# Designing a minibinder for bacterial thioredoxin

The target is a bacterial thioredoxin: MTQQLTKEEFLEKVFNFEEKKDWEYQGDKPALIDFYADWCGPCKMVAPVLEEISEEYGDKMHVYKVNTDEQQELSMAFGIQSIPSLLFIPMGEKPQMAQGALPKETLLQAMKEVLKVE

The starting binder is: DNPVWFIFEAPNVVYLFRFDGDPERNRRAYEVAVRTLERLPEGSLVRIRDAQGNEFRRRYRREEPGFYRRLLRRLLRRR

Backbone model:
Amino acid sequence: MTQQLTKEEFLEKVFNFEEKKDWEYQGDKPALIDFYADWCGPCKMVAPVLEEISEEYGDKMHVYKVNTDEQQELSMAFGIQSIPSLLFIPMGEKPQMAQGALPKETLLQAMKEVLKVE
Amino acid sequence: DNPVWFIFEAPNVVYLFRFDGDPERNRRAYEVAVRTLERLPEGSLVRIRDAQGNEFRRRYRREEPGFYRRLLRRLLRRR
């Protein structure tokens, strides 16, 4: 199951952008974060795909979601200008953010190439 | 599948813009990419991967956003 993150949980589990200038991922596994809003049609099409990924790959990666209406400060810090936005967080490298809903095939390929998860 | 990718490597995040040929999705992605360019830090790396897999790379300078807007429009035409 995908997990909601508040700003405070993001600072703790992912990256404390209030204390550090350079990216330093704090998690123990690669992650995928879905920035969304309840009013967003394409977000609703992506959500069930991400739930499937969370169920299938949950032992190899974290799957998070952030409600951009509730977490505006966090969304601004990462420059979210459209939704959905998908943040792919590998181990040891800076993250990659994809704009818009991605087909499942593209999501799986990015997981393999960027997160090293398959 | 042969999407065009615009990739902006900023200090803490790499932004990826996928252009898949659908007019509405491409128009929306173009609008967000242009707004992101306007705020992109000086010295960020811009990478563009065309439909054939060729990649162009350049350091971003703020006086050049018109160049990237024109380049993106050209790359969005079908081949």

All structures and outcomes here are computed rather than measured, so read every effect on binding as a prediction.

## The binder's first and second strands

What happens when the starting binder takes glutamate in place of Ala10 and isoleucine in place of Tyr15?

The result is a large predicted loss, so the starting design remains the baseline, the best design so far on which each trial builds. Ala10, in the first strand, makes a backbone hydrogen bond to target Lys94, and Tyr15, in the second, rests against target Met97. The variant cannot be placed reliably on the target, and the effects of the two mutations cannot be separated.

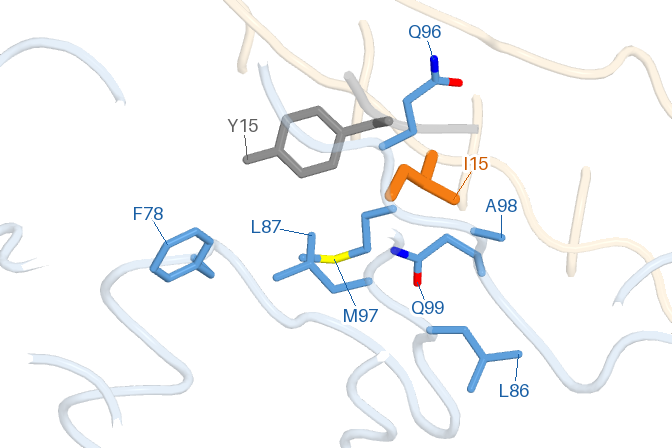
Isoleucine (orange) in place of binder Tyr15 (gray), overlaid on the earlier pose, with target residues including Phe78 and Met97 in blue. Dashes in these pictures mark polar contacts in a single prediction; the discussion ignores those that don't recur across predictions.

How does the binder fare with lysine in place of Glu9?

It shows a predicted loss. Glu9 only grazes target Lys94, whereas the new lysine lies against target Trp39, with the binder in a different pose. A positive charge near Lys94 may disfavor the original arrangement.

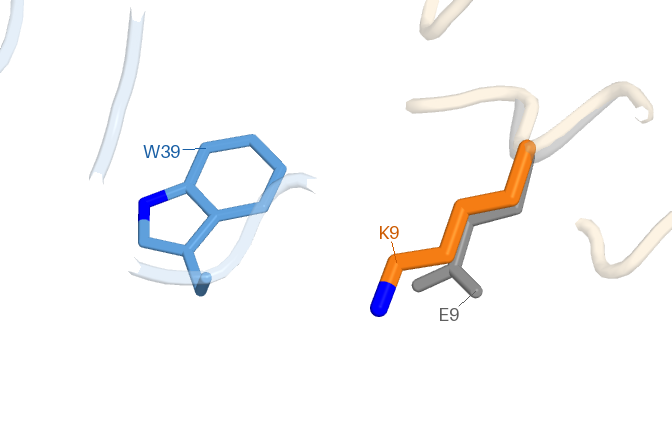
Lysine in place of binder Glu9 near target Trp39, with the old binder overlaid on the new pose.

What follows from serine in place of Val14 together with arginine in place of Leu16?

A large predicted loss follows. These binder residues pair backbone to backbone with a target strand, Val14 with Pro95 and Met97, and Leu16 with Met97 and Gln99. Both also pack along that stretch. The variant has no dependable pose, which suggests that the pairing is disturbed, though either mutation could be responsible.

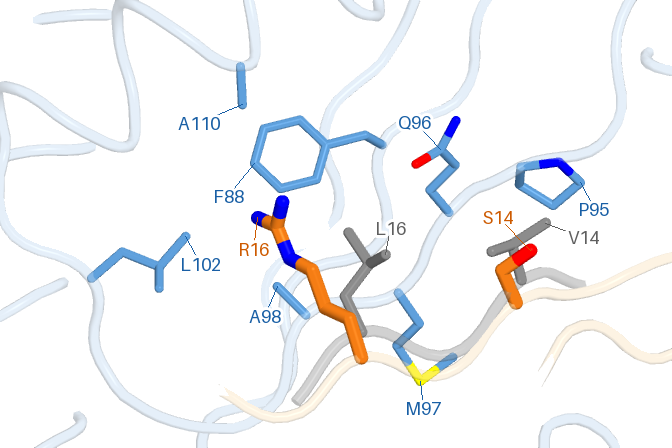
Serine in place of binder Val14 and arginine in place of Leu16, overlaid on the earlier pose near target Pro95 through Ala98.

What if the binder has isoleucine in place of Ala10 and arginine in place of Val14?

This trial also gives a large predicted loss. In the baseline, both positions contact target Lys94, but the variant settles into no clear binding mode. A long, positive arginine might crowd the paired strands or repel that lysine, although the isoleucine may contribute too.

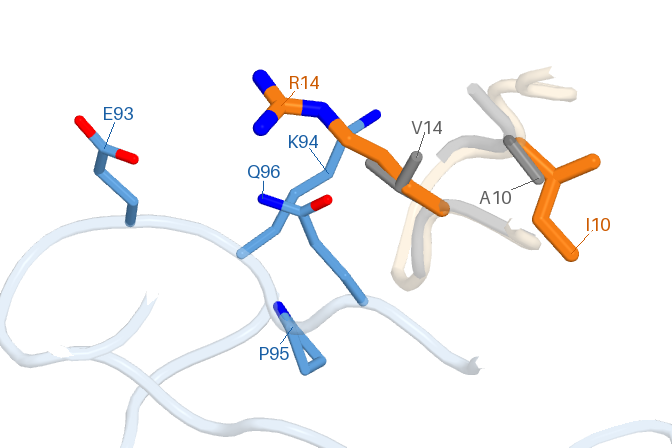
Isoleucine in place of binder Ala10 and arginine in place of Val14, beside target Glu93 through Gln96.

What does aspartate in place of Leu16 do on its own?

It produces a large predicted loss. Leu16 lies across target Gln96, Met97 and Ala98, and with aspartate no convincing complex forms. A plausible reason is the cost of taking a charged group out of water without giving it a compensating partner.

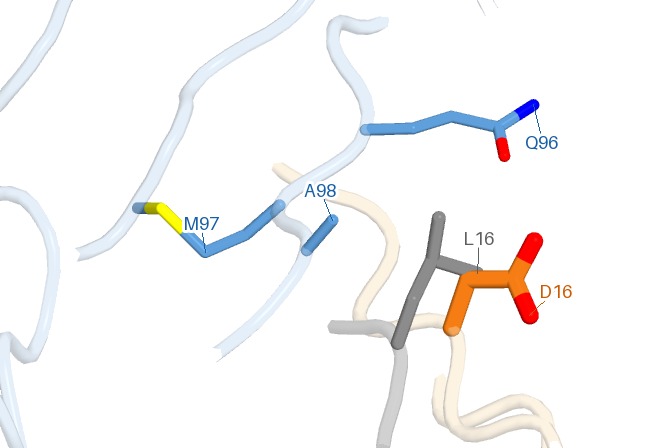
Aspartate in place of binder Leu16, with target Gln96, Met97 and Ala98.

And alanine in place of Val14?

This is a predicted gain, and the variant becomes the baseline. Alanine gives up valine's contact with target Lys94 but still touches Gln96 and keeps the backbone bonds to Pro95 and Met97. Binder Glu9 now packs against target Lys94 and forms a salt bridge with it, and binder Arg49 forms one with target Glu113, while binder Val32 leaves target Ser82. The smaller side chain may give Lys94 room to meet Glu9.

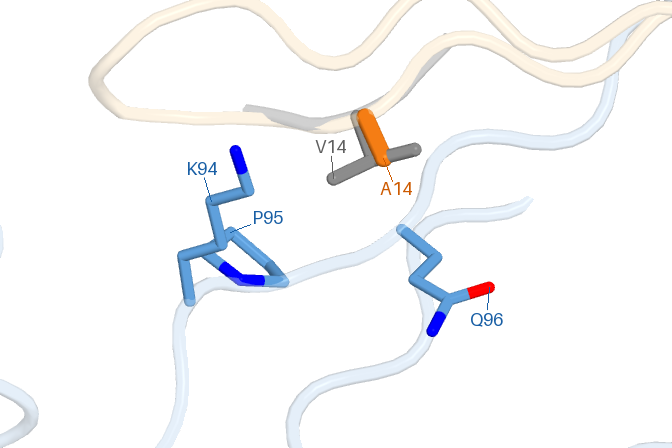
Alanine in place of binder Val14, with target Lys94, Pro95 and Gln96.

## The helix and the strands beside it

How does tyrosine in place of Arg28, in the binder's first helix, compare with this baseline?

It brings a predicted loss. Arg28 has no lasting contact with the target, while tyrosine hydrogen-bonds to the backbone of target Ile83 and leans on Gly100. Binder Val13 and Val32 add contacts as well. However, binder Glu9 stops packing against target Lys94, and binder Arg35 loses its hydrogen bond to target Gln81. What is given up may outweigh what is added.

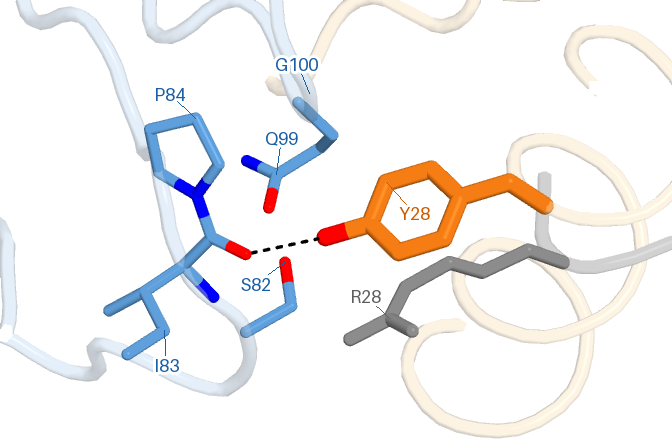
Tyrosine in place of binder Arg28, with target residues including Ile83 and Gly100.

What is the effect of alanine in place of the binder's Phe17?

The predicted loss is large. The ring, on the second strand, sits against target Gln99, whereas alanine makes no consistent contact. Binder Leu16 also loses its backbone bond to Gln99, and binder Arg35 its bond to target Gln81. The ring therefore seems to support both this end of the strand pairing and the nearby helix.

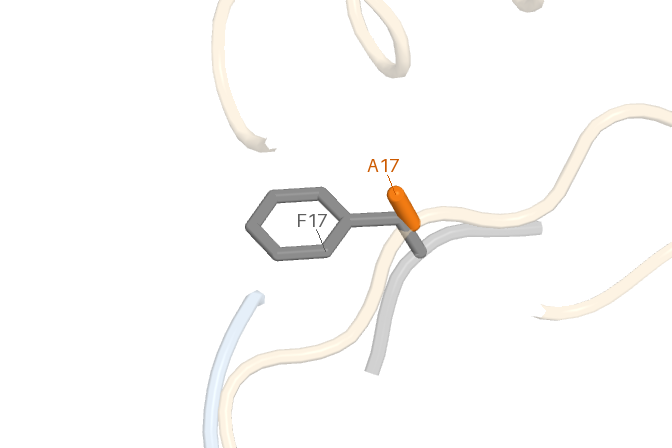
Alanine in place of binder Phe17, with the old binder overlaid on the new pose and no target residue near enough to draw.

How does leucine in place of Glu9 affect the binder?

It causes a large predicted loss. The salt bridge and packing with target Lys94 disappear, and the binder shifts to a pose in which leucine just brushes target Trp39. Since both lysine and neutral leucine change the pose, the negative charge probably helps hold the binder in register.

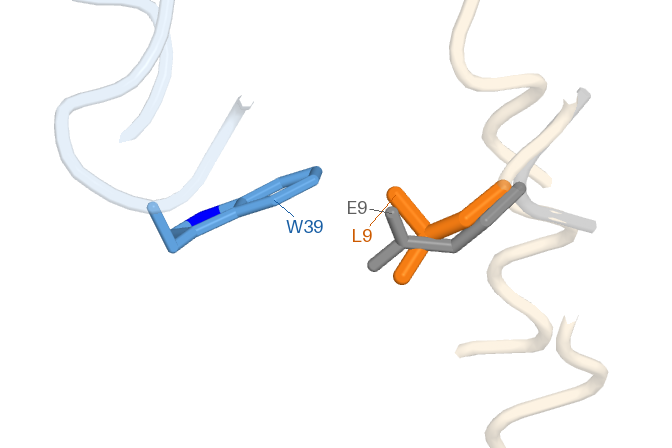
Leucine in place of binder Glu9 near target Trp39, with the old binder overlaid on the new pose.

What comes of isoleucine in place of Arg28?

A predicted gain results, and the mutation joins Ala14 in the baseline. Isoleucine only skims target Gln99, where arginine had no regular partner. Meanwhile binder Glu9 loses its packing against target Lys94, and binder Arg49 its salt bridge to target Glu113. These contacts do not explain the gain.

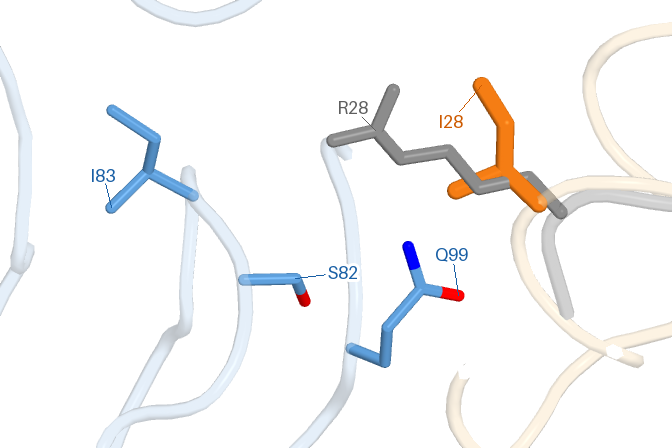
Isoleucine in place of binder Arg28, with target Ser82, Ile83 and Gln99.

Farther along the helix, what does glutamate in place of Arg35 do?

The charge reversal gives a predicted loss. Arginine hydrogen-bonds to the backbone of target Gln81, which glutamate scarcely reaches. Glutamate cannot donate a hydrogen bond to a backbone carbonyl, and that likely accounts for the difference.

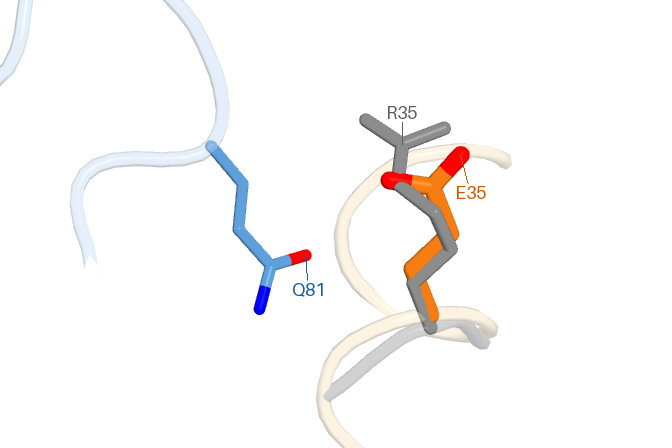
Glutamate in place of binder Arg35, beside target Gln81.

Back on the second strand, what about serine in place of Leu16?

Predicted binding is about unchanged, and the baseline keeps leucine. Serine preserves the backbone bonds to target Met97 and Gln99. Its packing narrows to target Gln96, to which it also hydrogen-bonds, and binder Arg49 regains its salt bridge. A large hydrophobic side chain thus appears optional here, which points to charge as the likelier problem with aspartate.

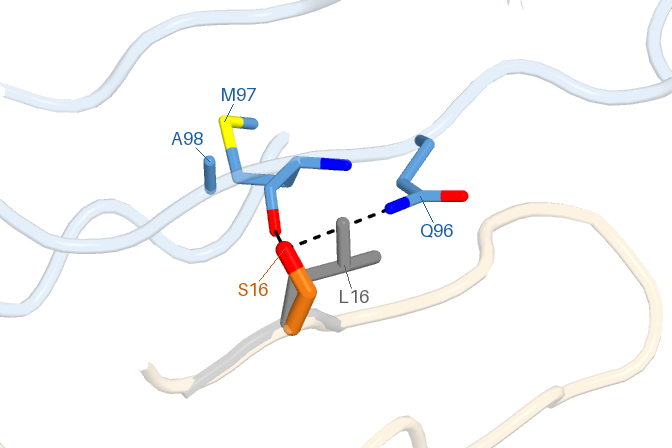
Serine in place of binder Leu16, with target Gln96, Met97 and Ala98.

How does the binder respond to alanine in place of Val32?

The prediction is roughly neutral, so valine stays. Valine touches target Gln81 and Gln99, and alanine keeps only Gln81. Binder Asn12 and Tyr15 pick up contacts, while binder Leu16 leaves target Ala98 and binder Thr36 loses its hydrogen bond to Gln81. These shifts may cancel out.

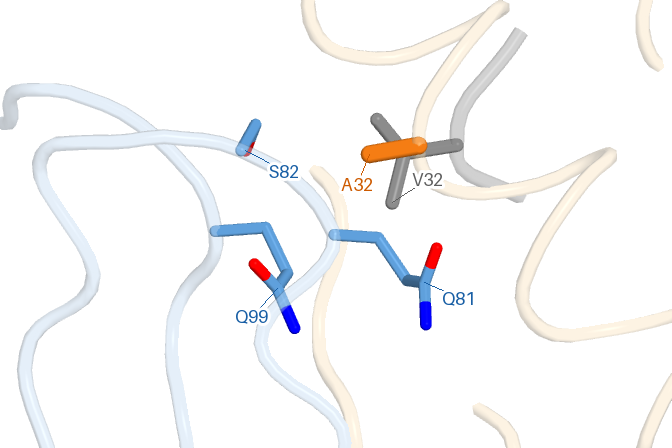
Alanine in place of binder Val32, with target Gln81, Ser82 and Gln99.

## The loop, its flanking strands and the helix face

What happens with tryptophan in place of Asn12, in the loop joining the binder's first two strands?

There is little predicted change, and the mutation is not kept. Asparagine hydrogen-bonds to the backbones of target Lys21 and Trp23 and rests on Trp23. Tryptophan retains the Lys21 bond and reaches the target's Phe15 and Phe17. Amid other shifts along the interface, this aromatic packing may offset the missing Trp23 contacts.

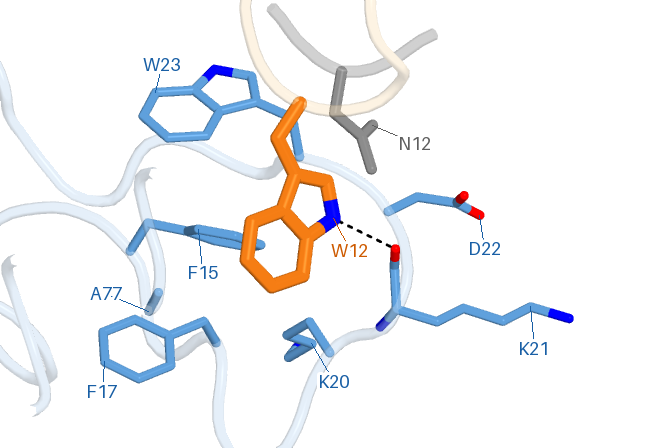
Tryptophan in place of binder Asn12, with target residues including Phe15, Phe17, Lys21 and Trp23.

On the helix, what does tyrosine in place of Val32 bring?

It brings a large predicted loss. Tyrosine keeps the contact with target Gln99 but trades Gln81 for Ser82. Binder Glu9 and Tyr15 gain packing, and binder Leu16 loses its contact with target Ala98. Because alanine is tolerated, excess bulk is a reasonable suspect, though the contacts alone do not account for so large an effect.

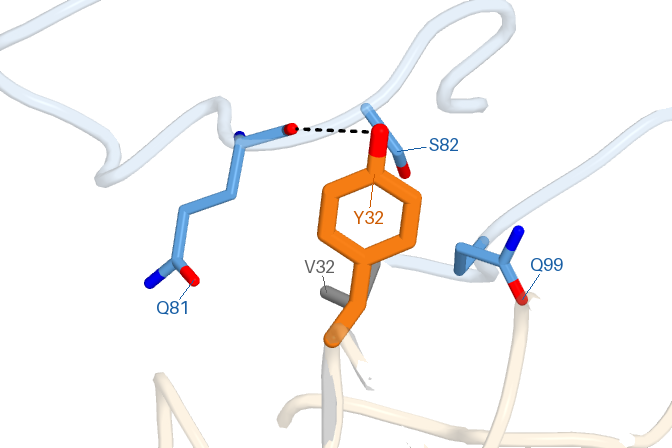
Tyrosine in place of binder Val32, with target Gln81, Ser82 and Gln99.

How does phenylalanine in place of Asn12 turn out?

This mutation is a predicted loss. The ring meets target Phe15, but the backbone bonds to target Lys21 and Trp23 are both gone. Asparagine and tryptophan each have a side-chain hydrogen-bond donor and phenylalanine has none, suggesting that a donor matters here.

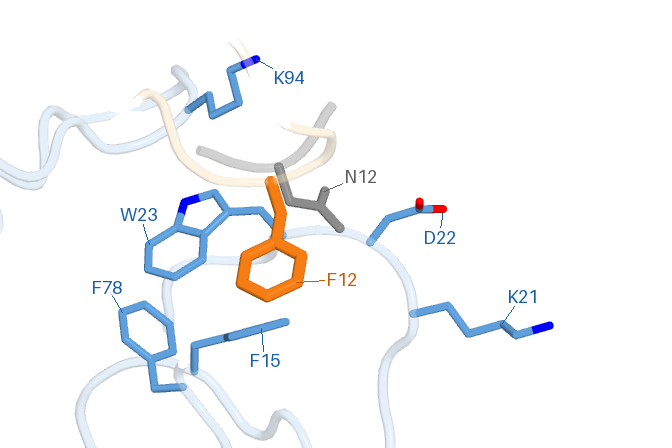
Phenylalanine in place of binder Asn12, with target residues including Phe15, Lys21 and Trp23.

What results from leucine in place of Ala10 along with isoleucine in place of Val13?

Together they give a predicted gain, and both enter the baseline. Leu10 keeps the backbone bond to target Lys94, and Ile13 extends valine's contact with target Pro95 to include Met97. Binder Glu9, Asn12 and Tyr15 gain packing against target Lys94, Asp22 and Met97, respectively. Fuller hydrophobic coverage around Met97 may help, but neither mutation can be credited alone.

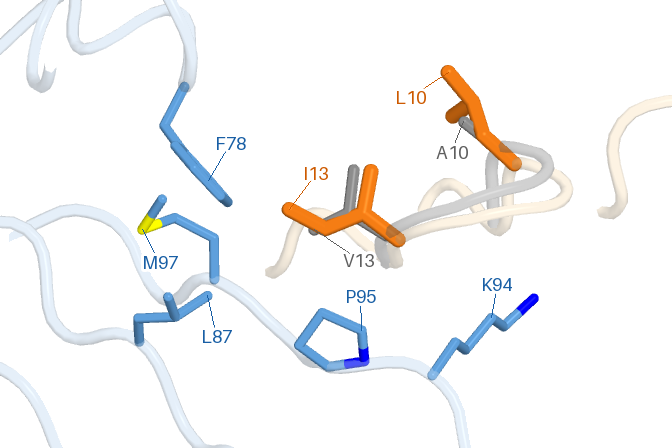
Leucine in place of binder Ala10 and isoleucine in place of Val13, with target residues including Lys94, Pro95 and Met97.

On the first strand, what is the effect of tyrosine in place of Trp5?

The trial ends in a predicted loss. Tryptophan lies against target Thr106, which the smaller ring hardly contacts. Binder Asn12, Tyr15 and Arg18 gain interactions, but packing is lost between binder Glu9 and target Lys94, and between binder Leu16 and target Gln96 and Met97. The larger ring may help seat the strands.

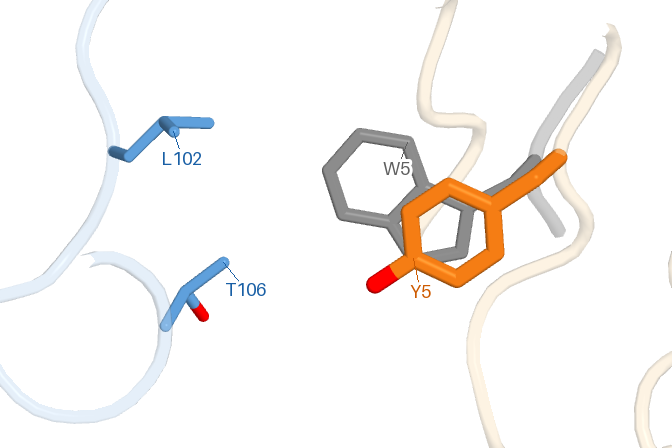
Tyrosine in place of binder Trp5, with target Leu102 and Thr106.

## The whole interface

The best design has leucine in place of Ala10, isoleucine in place of Val13, alanine in place of Val14 and isoleucine in place of Arg28. It shows a large predicted gain over the start, and its interface is modelled with confidence.

Its sequence is: DNPVWFIFELPNIAYLFRFDGDPERNRIAYEVAVRTLERLPEGSLVRIRDAQGNEFRRRYRREEPGFYRRLLRRLLRRR

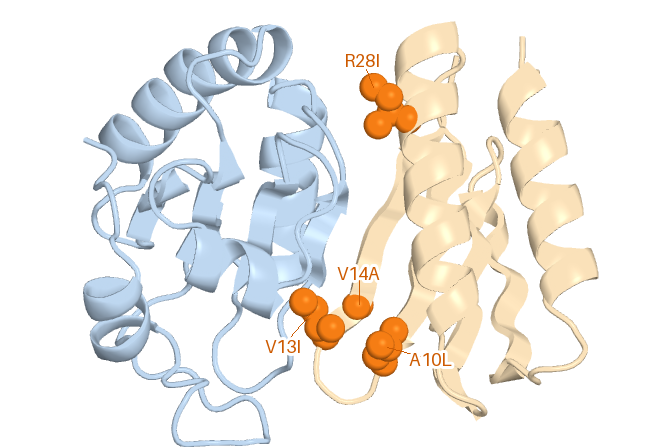
The final complex, with the target in pale blue, the binder in pale orange and the side chains that differ from the start as orange spheres.

The predictions favor a binder whose positions 14 and 16 pair with the target backbone at Pro95, Met97 and Gln99. Small alanine suits position 14, while position 16 accepts leucine or serine but not aspartate. Around this core, the favored binder has leucine at 10 together with isoleucine at 13, tyrosine at 15 against target Met97, phenylalanine at 17 against target Gln99, and tryptophan at 5 against target Thr106.

They also favor specific polar partners: glutamate at binder position 9 for target Lys94, a hydrogen-bond donor at 12 for the target backbone around Lys21, and arginine at 35 for target Gln81. On the binder's helix, isoleucine is preferred to arginine or tyrosine at 28, and position 32 is best kept as small as valine or alanine. For predicted binding, the changes to avoid are removing the negative charge at 9, reversing the charge at 35, shrinking the rings at 5 or 17, and giving up the hydrogen bonds at 12 for packing alone.